Substitutions in a minibinder against an archaeal response regulatory domain

The surface that the binder covers is formed mainly by two helices of the target, an archaeal response regulatory domain-containing protein, together with nearby loops. Hydrophobic side chains line its middle, and charged ones sit around the rim. The binder is a helical protein of 90 residues.

Target sequence: MAKHHLSYVKMQPNNKKEHINVLFVDDDIDFLKSAKQCLKLHGDYDIESAFSVDEALEKMKKKETDVIVCDIEMPMKNGFEFLKSLRENKNNIPFIVFTVTEDKQKALRAFTLGANGFVGKAGDPETVFATLQRCIDKSVNSIEEYNHNNR

Starting binder sequence: SVLEDAFELLEKAKNGELTDHQQRWRKLTVKYILEKMVENLEDEDYKAQIEKYQAQVAELFKKDDFEQTIIVLRAAADYYEEKAAEEAAQ

In silico complex, binder last:
Amino acid sequence: MAKHHLSYVKMQPNNKKEHINVLFVDDDIDFLKSAKQCLKLHGDYDIESAFSVDEALEKMKKKETDVIVCDIEMPMKNGFEFLKSLRENKNNIPFIVFTVTEDKQKALRAFTLGANGFVGKAGDPETVFATLQRCIDKSVNSIEEYNHNNR
Amino acid sequence: SVLEDAFELLEKAKNGELTDHQQRWRKLTVKYILEKMVENLEDEDYKAQIEKYQAQVAELFKKDDFEQTIIVLRAAADYYEEKAAEEAAQ
Repeated sequence: MAKHHLSYVKMQPNNKKEHINVLFVDDDIDFLKSAKQCLKLHGDYDIESAFSVDEALEKMKKKETDVIVCDIEMPMKNGFEFLKSLRENKNNIPFIVFTVTEDKQKALRAFTLGANGFVGKAGDPETVFATLQRCIDKSVNSIEEYNHNNR
Repeated sequence: SVLEDAFELLEKAKNGELTDHQQRWRKLTVKYILEKMVENLEDEDYKAQIEKYQAQVAELFKKDDFEQTIIVLRAAADYYEEKAAEEAAQ
């Protein structure tokens, strides 16, 4: 039955990390459900959702996180403030900004603050999802792949 | 489950409760669910039946006909569950 379970996809053996723990931070609950489903259907991802920066910080205390995918535009604390605080505390966890606005100034700000990727939500969802998935995989596997392949 | 969440969000889409952005991502998840059903089945005739449901859903999405999409997705899910169980028993 495991091979036919829709919420789990058996991964092919490769050099990539088999389970990627994703923390997805966005205050849009219905969007989060859809994006989470897309990820679960296309890889061996363990996805935690957080609807605010404060909730994201609490979930990081309880479970190891391999990559953060975070919207900028959230009430109270935005994703730039979250990213900045992580980097000020020397936390180098892969951080992907995932936001509605594809603005060169926002992208520059994200990378200046230490983001590992910037993906816009606008446009064709299939293209957006493919870009997000590649960004997640690259941010996690490029560091681990480098360490494994060059040792 | 993935299917239960998909039906919940399609109901919201039918009732006008989703933004355009949310609806577009809902359509994507349904597309991917059907693709995984095809990928997970082994028998080519079973795959072909799901592919017919895929074509129907694609046309319904052009019309934003979420009521009929729910009906077709339910039929696909029921067919998939039956045929996947048959394959697992072999």

Nothing here is measured in a lab: the structures are predicted, and each effect is judged from how a model rates the interface.

At the start, the binder's second helix supplies most of the contacts. Its W25 sits among target F31, A35, C38, F98, P125, V128 and F129, while the first helix runs past target D30, K33 and Q37. Each mutant is built on the best design so far and compared with it. Substitutions always refer to the binder.

R26P is predicted to weaken binding. R26, in the second helix, hydrogen bonds to target S34 and Q37, whereas the mutant has no reliable placement on the target. Proline cannot make those bonds and also lacks the backbone NH that a helix needs, so either loss could be responsible.

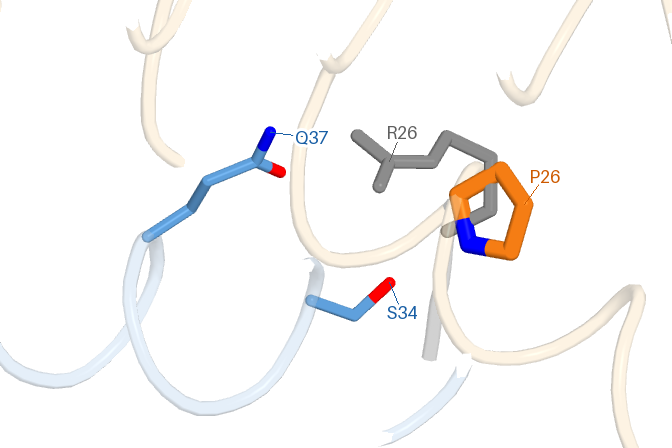
R26P beside target S34 and Q37, with the old side chain in gray, the new one in orange and target residues in blue. Each close-up shows one of several predicted models, with close polar atoms joined by dashes; only those that persist from model to model count as bonds in the text.

Y32H is predicted to impair binding. Y32, further along that helix, rests against target C38, H42 and F129. With histidine, the model cannot settle on a bound arrangement. A smaller, more polar ring probably covers this largely hydrophobic patch less well.

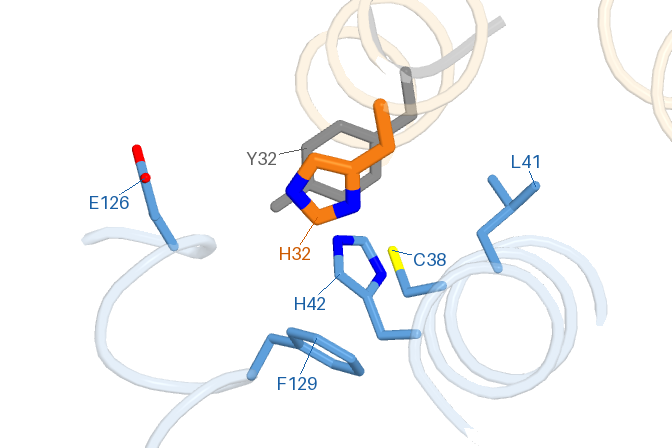
Y32H with target C38, L41, H42, E126 and F129.

With L28H, the prediction is weaker binding. L28 lies one turn from W25 and contacts target C38, P125 and E126. The mutant's position is uncertain, but histidine would put polar ring nitrogens where leucine offers plain hydrocarbon to the cysteine and proline.

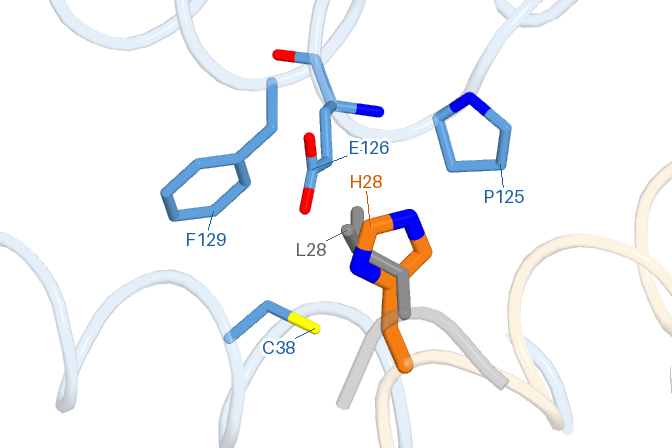
L28H with target C38, P125, E126 and F129.

L18E is predicted to weaken binding. L18, in the loop before the second helix, leans against target D30. No dependable complex emerges for glutamate, which would bring a negative charge up to that aspartate. Repulsion is a plausible cause.

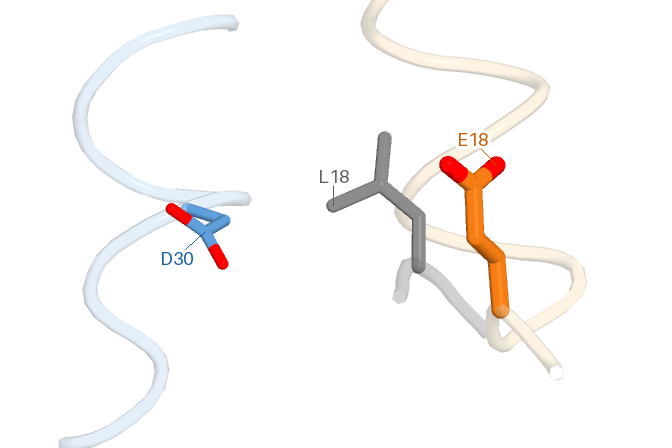
L18E near target D30, with the mutant laid onto the earlier design's pose.

Together, R26K+Y32T+K36T are predicted to impair binding. They replace the arginine bonded to target S34 and Q37, the ring against target C38, H42 and F129, and a lysine that touches target V9 and L41 and hydrogen bonds to the L41 backbone. The threonines have much less reach, but with no trustworthy structure and several changes at once, none can be singled out.

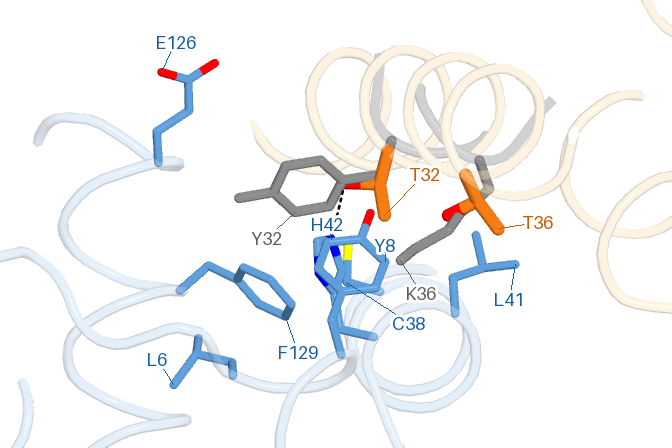
Y32T and K36T with target L6, Y8, C38, L41, H42, E126 and F129.

For H21A+T29L+Y80E, the model predicts weaker binding. Beforehand, H21 contacts target F31 and K121, and T29 fits against target S34, Q37 and C38. Y80, in the fourth helix, touches target H4 and L6 and bonds to the H4 backbone. The mutant is not placed with confidence. Losing the rings or enlarging position 29 could each contribute.

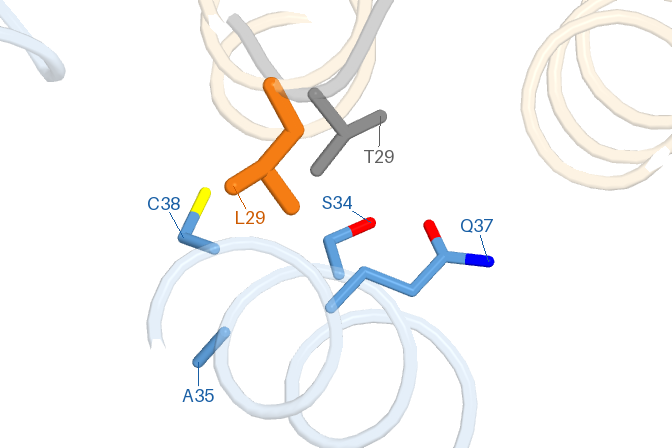
T29L with target S34, A35, Q37 and C38, with the mutant laid onto the earlier design's pose.

L9Y+Y32M+K36D is predicted to impair binding. L9, in the first helix, lies against target D30 and K33. The mutant enlarges it, removes the ring at 32 and puts a short acid in place of the lysine reaching target V9 and L41. The new contacts cannot be read reliably, and the effects cannot be separated. The best design so far is still the starting one.

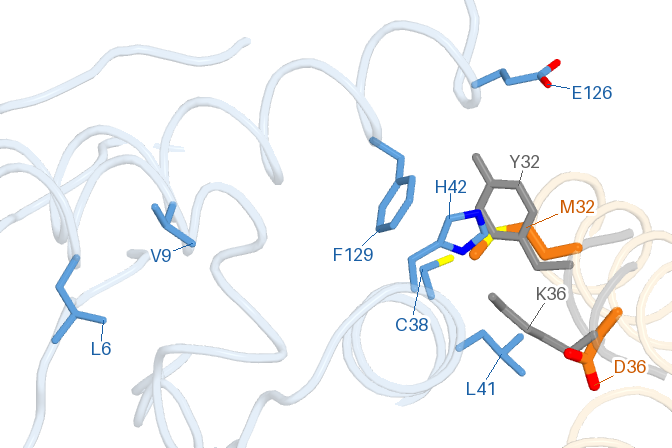
Y32M and K36D with target L6, V9, C38, L41, H42, E126 and F129.

Y32F is predicted to strengthen binding. Phenylalanine keeps the contacts with target C38, H42 and F129 and adds one with E126, while binder L3 loses touch with target L6. Only the hydroxyl is removed. Taken with the histidine result, this suggests that the patch prefers a nonpolar ring. Y32F is carried forward.

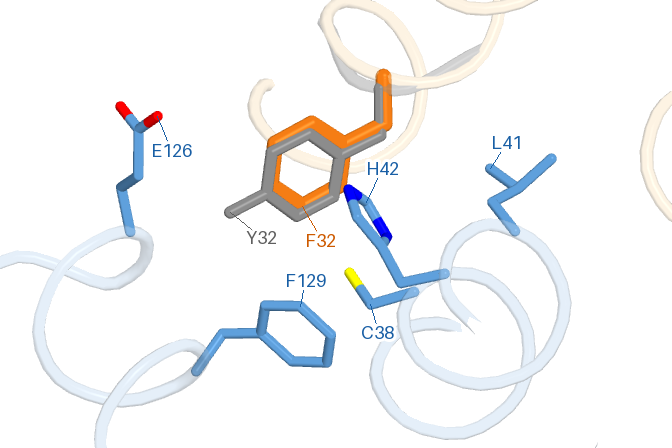
Y32F with target C38, L41, H42, E126 and F129.

The combination A6F+E8K+R26L is predicted to improve binding. In the first helix, A6 only grazes target Q37, whereas F6 spreads over target K33, S34 and Q37. K8 gives up the salt bridge to target K33, and L26 trades arginine's hydrogen bonds for a faint contact with target S34. Elsewhere, binder T29 gains a hydrogen bond to the target S34 backbone, and binder V2 loses its backbone bond to target Q37 and its contact with L41. The new aromatic surface may outweigh the lost polar contacts, though this mutant does not isolate it. All three substitutions stay.

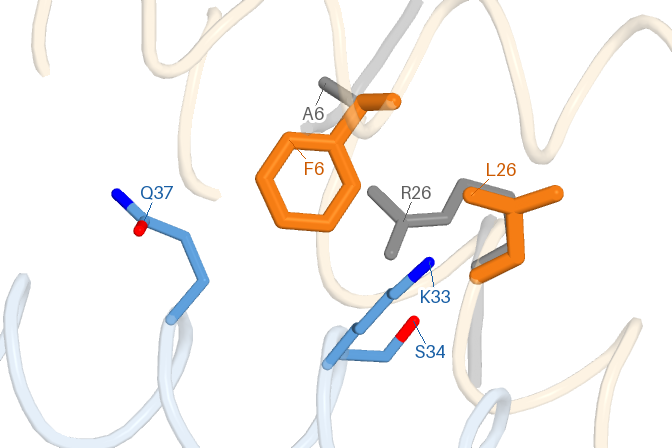
A6F and R26L with target K33, S34 and Q37.

T29F is predicted to weaken binding. Threonine sits against target S34 and Q37 and bonds to the S34 backbone. Phenylalanine instead meets target Q37, C38 and L41 and has no hydroxyl to offer. The tight approach of the two helices seems to suit a small hydrogen-bonding residue.

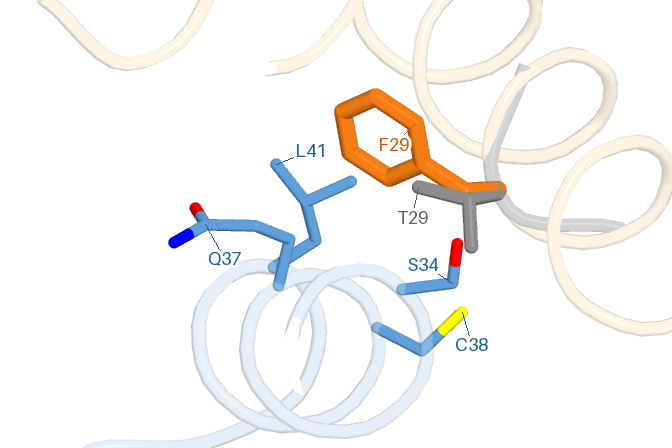
T29F with target S34, Q37, C38 and L41.

L73F is predicted to strengthen binding. Neither side chain at this fourth-helix position makes a lasting contact with the target, so the contacts do not explain the gain. An effect on the binder's own packing is possible. L73F joins the best design so far.

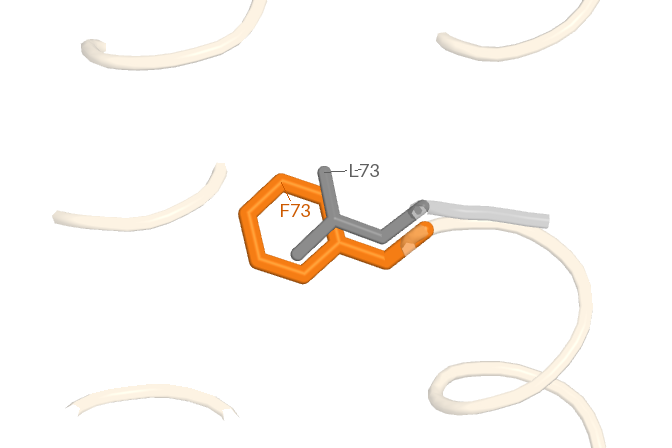
L73F, with no target residue close enough to be drawn.

V2Q leaves predicted binding about the same. At the start of the first helix, valine brushes target Q37, and glutamine brushes target L6. Binder D5 gains a contact with target K33, while binder R24 loses a hydrogen bond to the target G123 backbone. Position 2 appears peripheral in this design, and valine is retained.

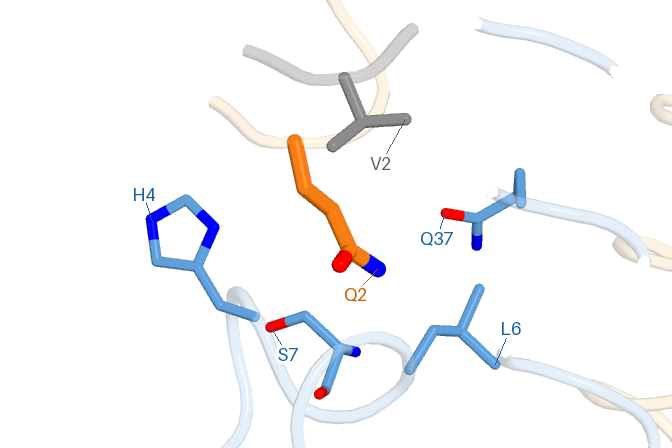
V2Q with target H4, L6, S7 and Q37.

L26F is predicted to impair binding severely. Leucine only skims target S34, yet with phenylalanine the model finds no convincing complex. Such a slight contact does not account for the drop. The ring may crowd the interface or neighboring binder residues.

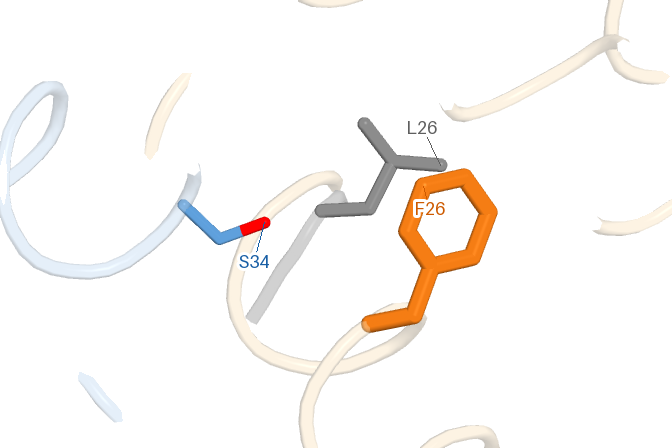
L26F beside target S34.

L28H, now on the best design so far, is predicted to weaken binding greatly. Histidine keeps target P125 and E126 but loses C38, and the binder shifts. Binder W25 also loses target C38, binder K31 its salt bridge to target E126, and binder R24 its bond to the target G123 backbone. New contacts from binder L3, D5 and F6 do not compensate. Leucine apparently helps seat the whole second helix.

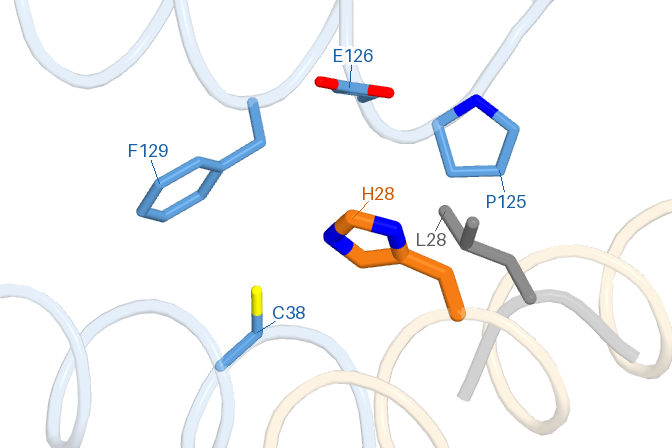
L28H with target C38, P125, E126 and F129.

With H21F, the model predicts stronger binding. Both rings contact target F31 and K121, so the partners are unchanged. The more hydrophobic phenylalanine probably makes a better match for the F31 ring and the hydrocarbon stretch of K121. H21F is kept.

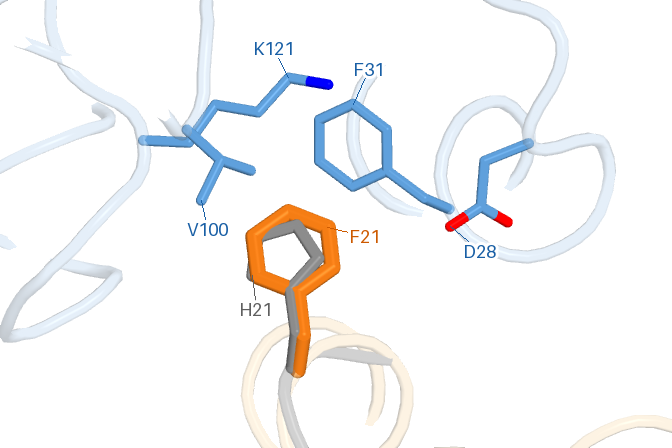
H21F with target D28, F31, V100 and K121.

On this background, T29F is predicted to impair binding sharply. Threonine contacts target S34, Q37 and C38 and bonds to the S34 backbone. Phenylalanine loses that bond and moves from Q37 to A35. Binder V2 gains target Q37, but binder W25 loses target C38 and binder K36 loses target L41. As before, the ring seems too bulky, here disturbing its neighbors too.

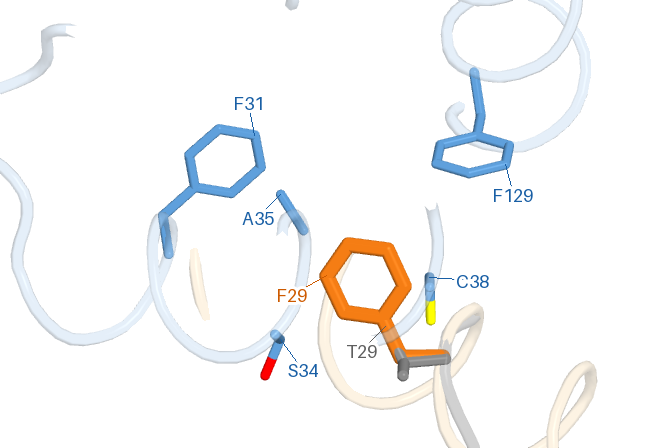
T29F with target F31, S34, A35, C38 and F129, with the old binder laid onto the new pose.

K8E makes no appreciable difference to predicted binding. Neither residue holds a persistent contact with the target, and the original salt bridge to target K33 does not return. This suggests that the charge at 8 contributed little to the earlier combined gain. K8 remains.

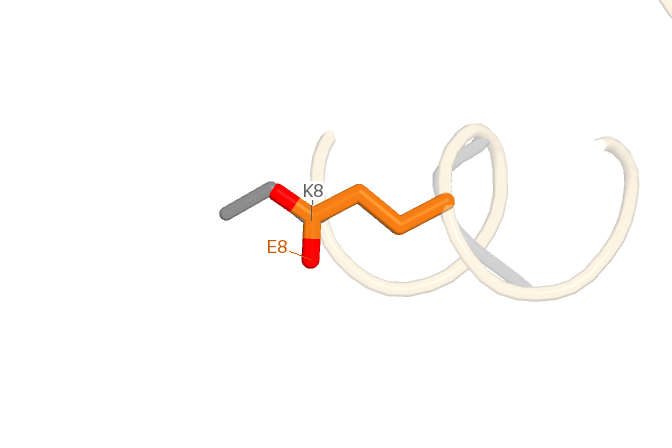
K8E, with the old binder laid onto the new pose and no target residue close enough to be drawn.

The best design overall carries A6F+E8K+H21F+R26L+Y32F+L73F. It is predicted to bind far more strongly than the starting design, and its interface is modelled with confidence.

Final binder sequence: SVLEDFFKLLEKAKNGELTDFQQRWLKLTVKFILEKMVENLEDEDYKAQIEKYQAQVAELFKKDDFEQTIIVFRAAADYYEEKAAEEAAQ

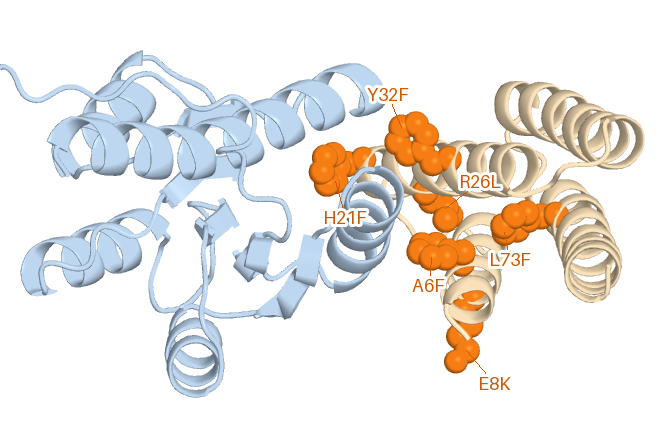
The final complex, with the target in pale blue, the binder in pale orange and side chains that differ from the start as orange spheres.

For this target, the predictions favor a helix with a hydrophobic face. Binder W25, never substituted, occupies the central pocket. Around it they favor phenylalanine at 21 against target F31 and K121, leucine at 28 against target C38 and P125, and phenylalanine at 32 against target C38, H42 and F129. Position 29 does best as a small threonine bonded to the target S34 backbone. F6 over target K33 and Q37, L26 and the non-contacting F73 belong to the favored design, though only F73 is supported by a gain on its own.

At the rim, binder K12 and K31 pair with target D30 and E126, and binder Q22 bonds to target D28, all untested by substitution. Positions 2 and 8 tolerate the changes tried. The predictions argue against histidine at 28 or 32, phenylalanine at 26 or 29, proline at 26, and an acid at 18 facing target D30.